Mutations in a helical minibinder against Tim8 B

A lone tryptophan sits near one end of the binding site on Tim8 B, a mitochondrial import inner membrane translocase subunit. The site continues along two helices that mix hydrophobic and acidic side chains, and the 94-residue binder meets it with its first and third helices. All structures and effects described here come from computational prediction, and none was measured.

Target sequence: MAELGEADEAELQRLVAAEQQKAQFTAQVHHFMELCWDKCVEKPGSRLDSRTENCLSSCVDRFIDTTLAITGRFAQIVQKGGQ

Starting binder, the first running best: DDDNDDDDDDKLKAIKKIIVKLLIMIAKMIIYAANDENAEEVQEIFEELKREVDEAKEKFHDPALDKLLDRMMKKVEIDQKEYEEKQEAKKAKQ

Here is the predicted structure of the unmutated complex.
């Protein structure tokens, strides 16, 4: 009566894993931005000048390209568009 | 003098938070777009992303930030157009 079936338990495990992946994803974006900020903005209180903007933009472009590659979206477009 | 530096630091912190928020939205779009079942959600996030960028431009009036936001949006818009063309080609093939 109080015991979960194997199908119900597997469903719960999938839901828990999905929520953990969402939290890990958000934490990875925050961590990535901290790394970009530390490399591009040498001191707290620096202004966002052209050099800093270019540095941050390049770091952001790399993040977007990496996310595209991981999801396979960019690779699929290149392979099929090669025809 | 140091107090003035603290005011600039608060502005940069606010800009950083907005960039992080936008990156999270962009990454969600990319991940969802990899699954054809999420096309409606991708469109909704894209429209919200455009709204958030416009609001950030009006809030800060910072030419360097505007440039960074424009580069982010241009890259997303190019990728989104390619995704939409791929979806229409798939439907035409059946």
């Amino acid at each position: 009566m109080a015991e979960l079936g194997e199908a119900d338990e597997a469903e719960l495990q999938r839901l828990v894993a999905a929520e953990q992946q969402k939290a890990q994803f958000t934490a990875q974006v925050h961590h990535f931005m901290e790394l970009c900020w530390d490399k591009c903005v040498e001191k707290p209180g620096s202004r966002l000048d052209s050099r800093t903007e270019n540095c941050l933009s390049s770091c952001v472009d790399r993040f977007i390209d990496t996310t595209l590659a991981i999801t396979g979206r960019f690779a699929q477009i290149v392979q099929k568009g090669g025809q | 003098d140091d107090d003035n530096d603290d005011d600039d630091d608060d502005k940069l912190k606010a800009i950083k938070k907005i960039i992080v928020k936008l990156l999270i939205m962009i990454a969600k779009m990319i991940i969802y777009a990899a699954n054809d079942e999420n096309a409606e959600e991708v469109q909704e996030i894209f429209e919200e992303l455009k709204r958030e960028v416009d609001e950030a431009k009006e809030k800060f009036h910072d030419p360097a930030l505007d440039k960074l936001l424009d580069r982010m949006m241009k890259k997303v818009e190019i990728d989104q157009k390619e995704y939409e063309e791929k979806q229409e080609a798939k439907k035409a093939k059946q």

1. I31Q/K67N seems, in the prediction, to hurt binding. Binder I31 originally rests on target F25, and binder K67 lies against target E53. The variant has no reliable pose, so the loss of a hydrophobic contact and of a complementary charge are only possible explanations.

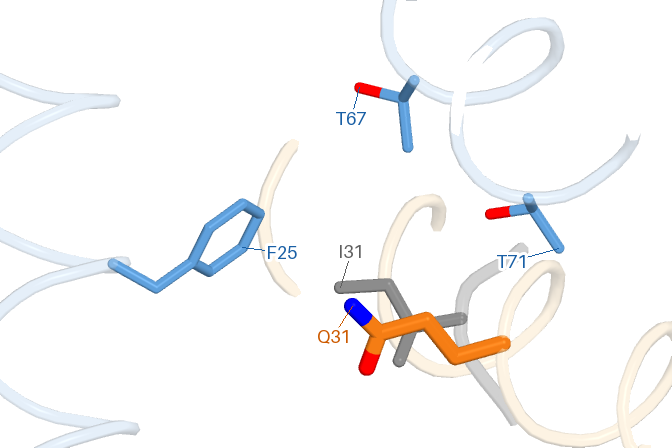
I31Q near target F25, T67 and T71, with the old side chain gray, the new one orange and target residues blue. These views use one predicted model apiece and draw its polar contacts as dashes; only those that persist from model to model count as bonds in the text.

2. The computed verdict on L23I/A34W is reduced binding. Binder L23 sits against target V60 and F63, while A34 only grazes target T71. The new complex cannot be placed with confidence; either the branching of isoleucine or the bulk of tryptophan might disturb the fit.

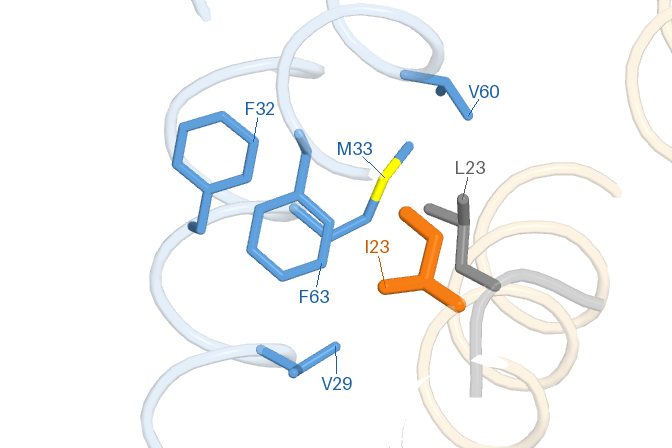
L23I among target V29, F32, M33, V60 and F63.

3. Under L12Q/R71H, the predicted affinity moves upward, and this design becomes the running best. Binder Q12 keeps the contact with target W37 and adds hydrogen bonds to the loop backbone at G45 and S46. Binder H71 gives up arginine's salt bridges to target E53 and D61, but rests on S57 and hydrogen-bonds to D61. Either change could account for the gain.

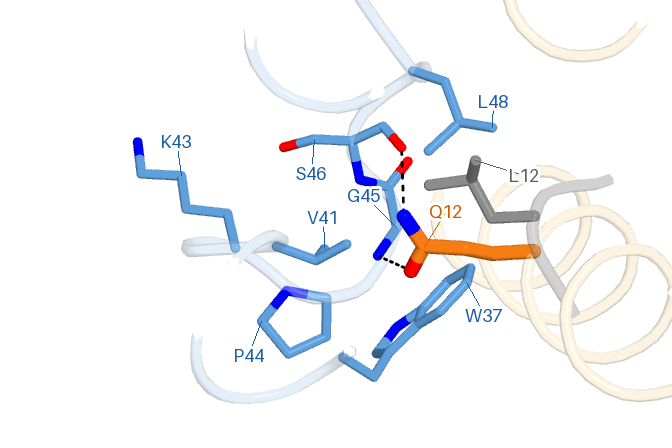
L12Q beside target W37, G45 and S46.

4. Once K67L/D79P is introduced, the binder is expected to hold the target more loosely. Binder L67 reaches target L48 but offers E53 no charge, and P79 meets target L68. The pose shifts, and binder K16 trades its salt bridge with target E34 for one with D38. Proline may also strain the third helix.

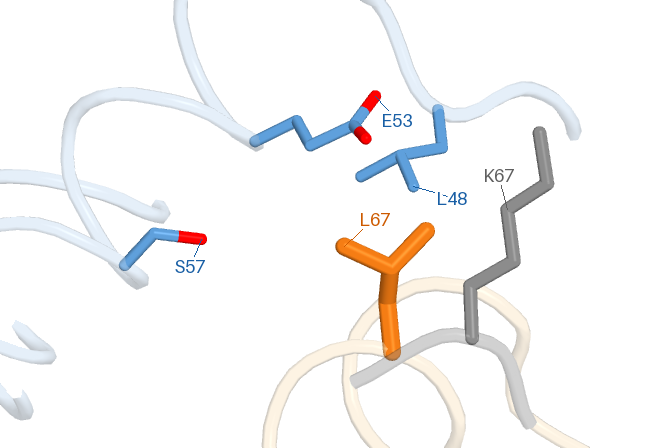
K67L near target L48, E53 and S57.

5. Carrying A64H/K75R, the binder is predicted to be stronger than the running best, which it replaces. Where alanine touched only target L48, H64 also covers D49, S50 and E53, hydrogen-bonding to the last. Binder R75 keeps the salt bridge to target D65 and adds one to D61. Both plausibly suit this acidic surface.

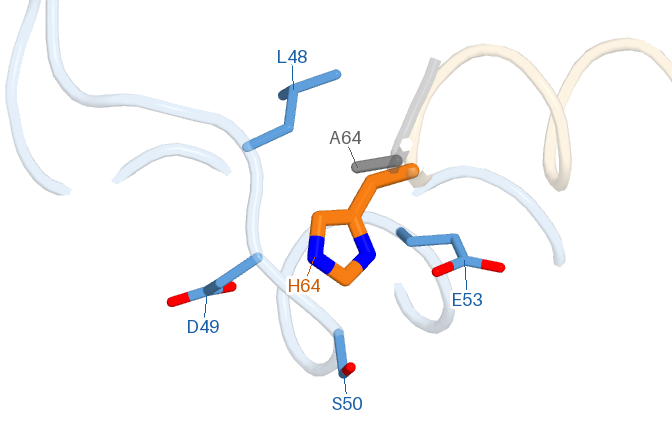
A64H against target L48, D49, S50 and E53.

6. Q12L/I30L seems not to matter for predicted binding and is not kept. Binder L12 still lies on target W37 but loses the backbone hydrogen bonds, which therefore appear dispensable. Binder L30 retains target T67 and L68 while letting go of T71.

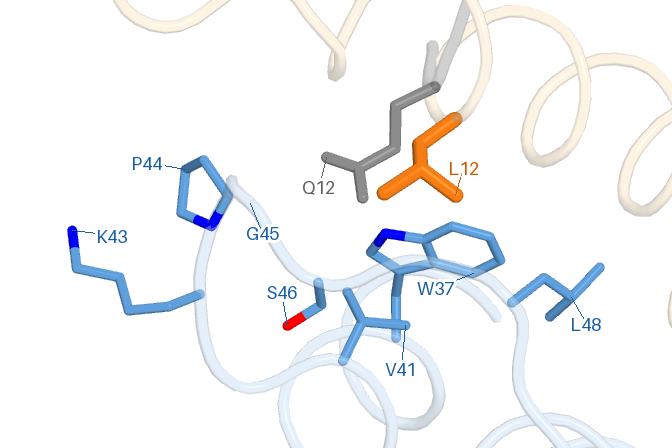
Q12L beside target W37 and S46.

7. For Q12L/L68T, the computed verdict is weaker binding. Binder L12 behaves as in design 6, where it was tolerated, so suspicion falls on L68T. Leucine there rests on target L56 and S57, whereas the smaller, polar threonine only brushes E53 and S57.

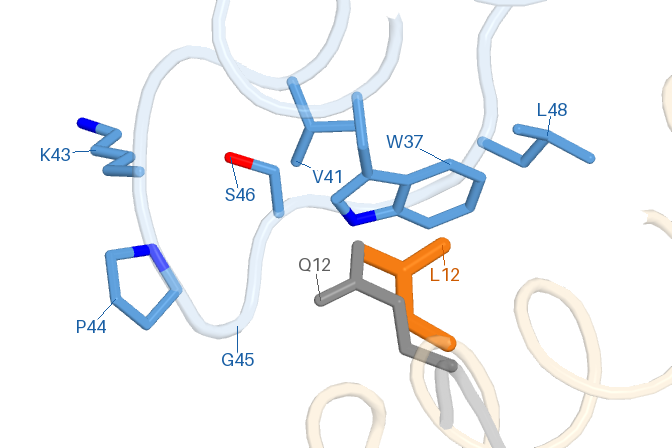
Q12L with target W37, G45, S46 and L48.

8. Under D8Q/Q12M/I15R/L65T, the modelled affinity hardly moves, and the running best stands. Binder Q8 meets target G45 and R47, M12 exchanges its hydrogen bonds for contacts with R47 and L48, and R15 moves from W37 to L48. Binder T65, like leucine before it, only skims target L48. The surface around this loop appears permissive.

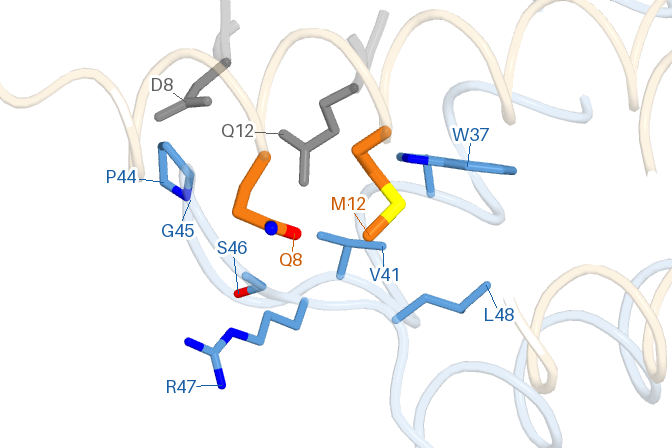
Q12M and D8Q near target W37, G45, R47 and L48.

9. With V20T/D79Q in place, the binder is predicted to grip the target more tightly, and both mutations are carried forward. Binder T20 touches target H30 and M33 as valine did. Q79 settles on target L68, which aspartate scarcely reached in the running best, and binder H71 gains a hydrogen bond to target S57. A neutral side chain may suit the leucine better than an acid does.

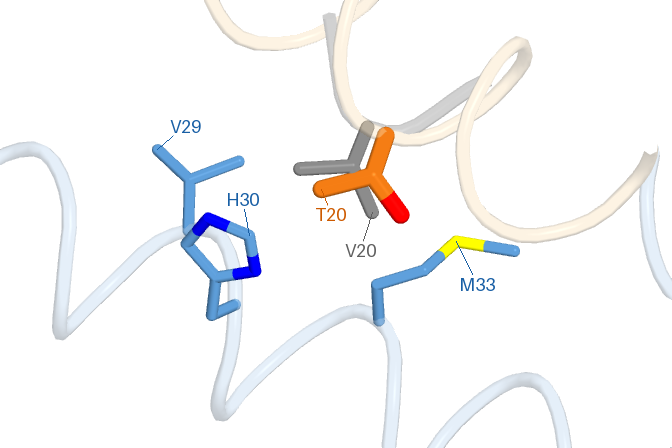
V20T beside target V29, H30 and M33.

10. Carrying A27R/H64F/K67D/L68E, the binder is expected to be far weaker than the running best. No dependable pose emerges, but the old contacts suggest several problems. Arginine replaces a small residue against target F25 and F63, and phenylalanine cannot hydrogen-bond to target E53. Two new acids also arrive near target E53, one displacing the leucine that covered L56.

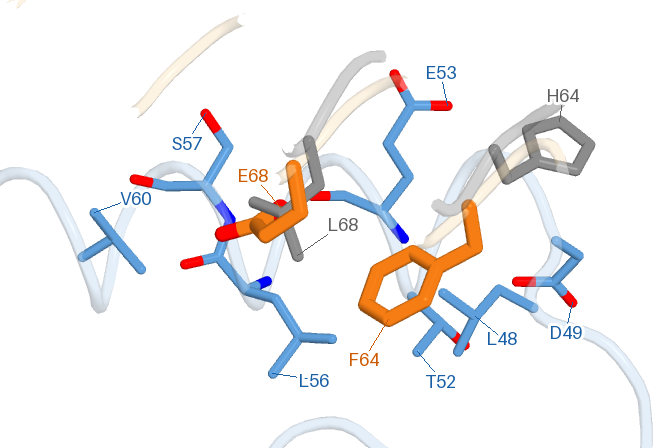
H64F and L68E near target L48, D49, E53 and L56, with the variant overlaid on the earlier design's pose.

11. I19L/A27G/K28F/E55R appears to help predicted binding and gives a new running best. Binder F28 lies on target K22 and F25, where lysine hardly touched F25, and binder I24 gains target T26. L19 and G27 make only faint contacts, and R55 makes no steady one. The added aromatic packing is a plausible cause, though it is not tested alone.

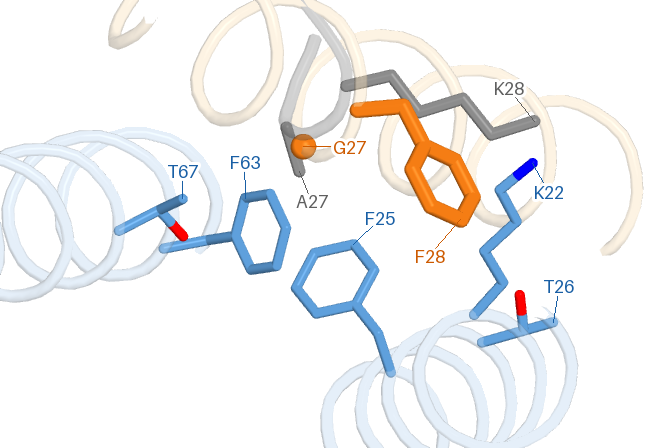
A27G and K28F near target K22, F25, T26 and F63.

12. The computed verdict on I31L/L68I is essentially unchanged binding, and neither mutation is retained. Binder residue 31 moves from target F25 to T71. Binder I68 keeps target L56 and exchanges S57 for E53, while H71 loses its hydrogen bond to target S57. Both positions seem to accept a similar hydrophobic side chain.

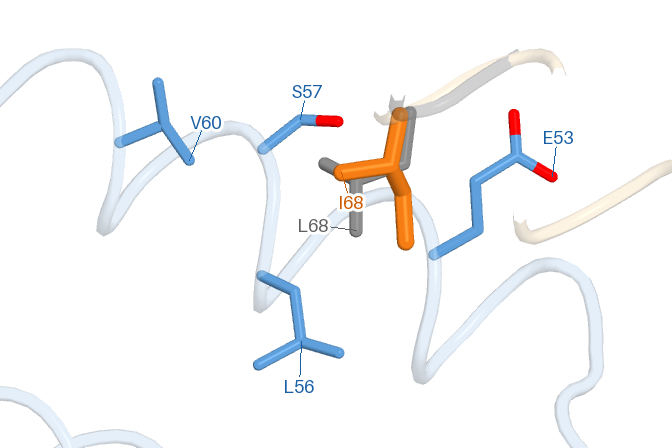
L68I near target E53, L56, S57 and V60.

13. Under I30L/K67R, the predicted affinity stays about level, leaving the running best in place. Binder L30 trades target T71 for I64, and R67 forms a salt bridge with target E53. Binder L23 loses target V60, so gains and losses may cancel.

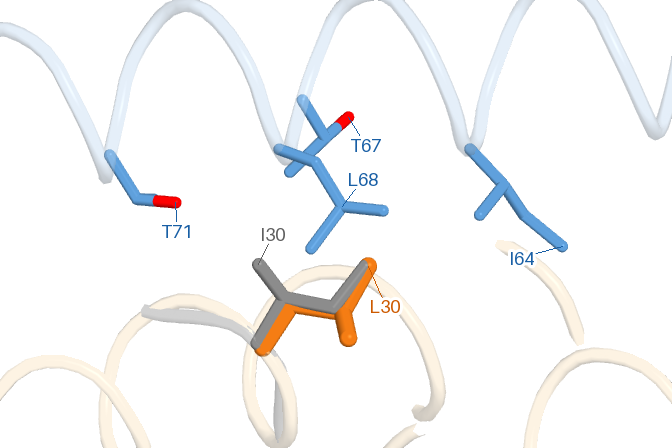
I30L among target I64, T67, L68 and T71.

14. Once I15Q/T20Y is made, the modelled binder holds the target less tightly. Binder Q15 loses a faint contact with target W37. Y20 keeps target H30 and M33 and adds a hydrogen bond to E34, but binder L23 loses target F32. The large ring may keep the helix from seating closely.

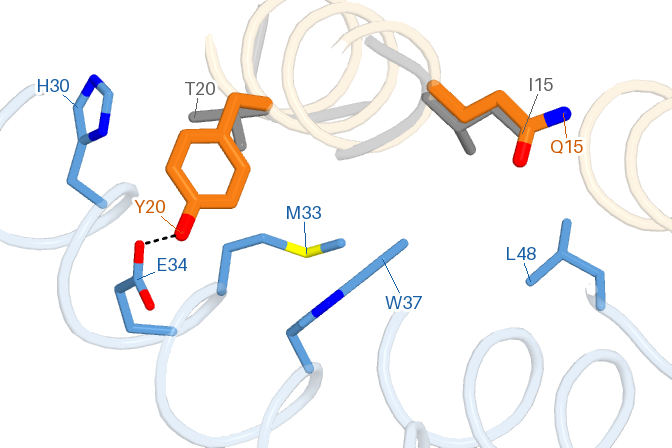
T20Y and I15Q near target H30, M33, E34, W37 and L48.

15. Carrying D8S/G27E/K67M/Q79F, the binder is predicted to be weaker than the running best. Binder S8, M67 and F79 keep their respective partners, target G45, E53 and L68, although M67 is uncharged. E27 pushes a carboxylate among target F25, V29 and F63, which is probably costly. Binder L23 also loses target F32, and H71 its hydrogen bond to S57.

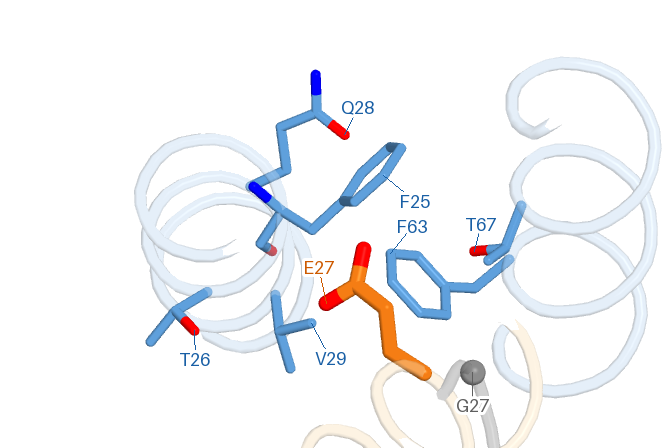
G27E among target F25, V29 and F63.

16. N4A/K67R seems to make little difference to computed binding and is set aside. Binder position 4 has no steady target contact in either form. R67 again forms a salt bridge with target E53, suggesting that arginine serves about as well as lysine.

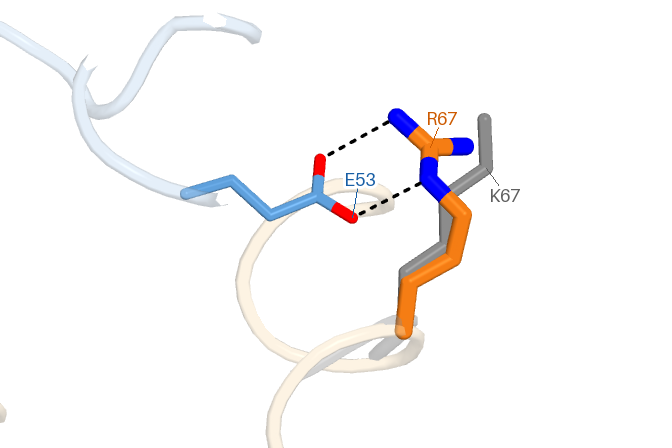
K67R beside target E53.

17. The verdict on L68I/K81A is that predicted binding stays much the same, so the running best remains. Binder position 81 makes no lasting target contact. I68 again holds target L56 and E53, while binder H64 loses its packing on E53 and H71 its bond to S57. The contacts alone do not explain why these losses are tolerated.

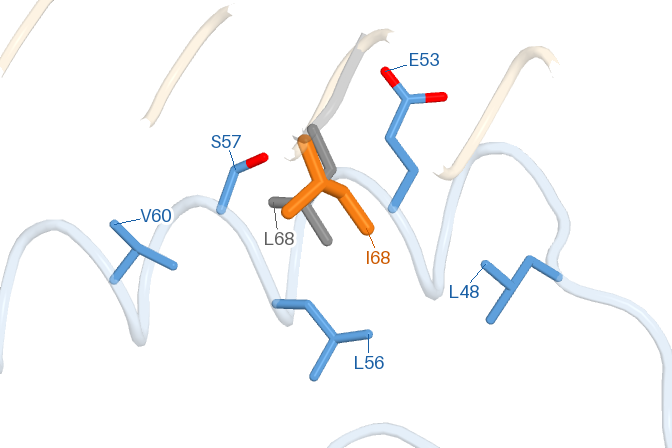
L68I near target L48, E53, L56 and S57.

18. Under D9E/I31L, the expected affinity does not move appreciably, and the mutations are dropped. Binder E9 remains at the fringe of the target loop, grazing P44 and G45. L31 touches both target F25 and T71, but binder I30 gives up T71, so the contact merely changes hands.

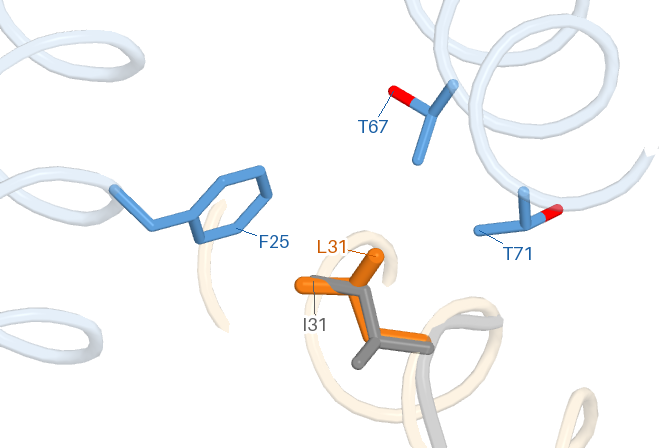
I31L near target F25, T67 and T71.

The best binder overall is design 11, which carries L12Q/I19L/V20T/A27G/K28F/E55R/A64H/R71H/K75R/D79Q. It has a confidently modelled interface and is predicted to bind far better than the starting design.

Final sequence: DDDNDDDDDDKQKAIKKILTKLLIMIGFMIIYAANDENAEEVQEIFEELKREVDRAKEKFHDPHLDKLLDHMMKRVEIQQKEYEEKQEAKKAKQ

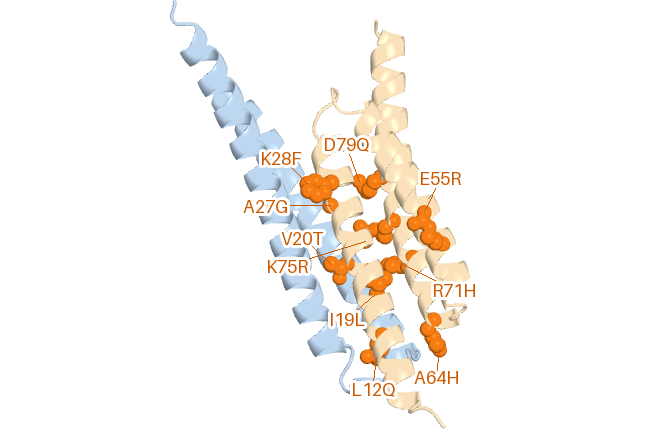
The final complex, with the target pale blue, the binder pale orange and side chains that differ from the start as orange spheres.

The predictions favor a hydrophobic center, with binder L23, I24, I26, F28, I30, I31 and M72 covering target F25, V29, F32, M33, V60, F63, I64 and L68. Binder position 68 appears to need leucine or isoleucine against target L56. Small residues suit binder positions 20 and 27, and neutral glutamine suits 79.

Around this center, the favored residues are hydrogen-bond donors and positive charges: binder H64 and a lysine or arginine at 67 for target E53, H71 and R75 for target D61 and D65, and K16 for target E34. Target W37 accepts glutamine, leucine or methionine from binder position 12.

The changes to avoid are, in the binder, large charged residues at 27, a bulky ring at 20, polar residues at 31 or 68, and loss of the positive charge at 67. Each was tried only alongside other mutations, so these cautions remain inferences.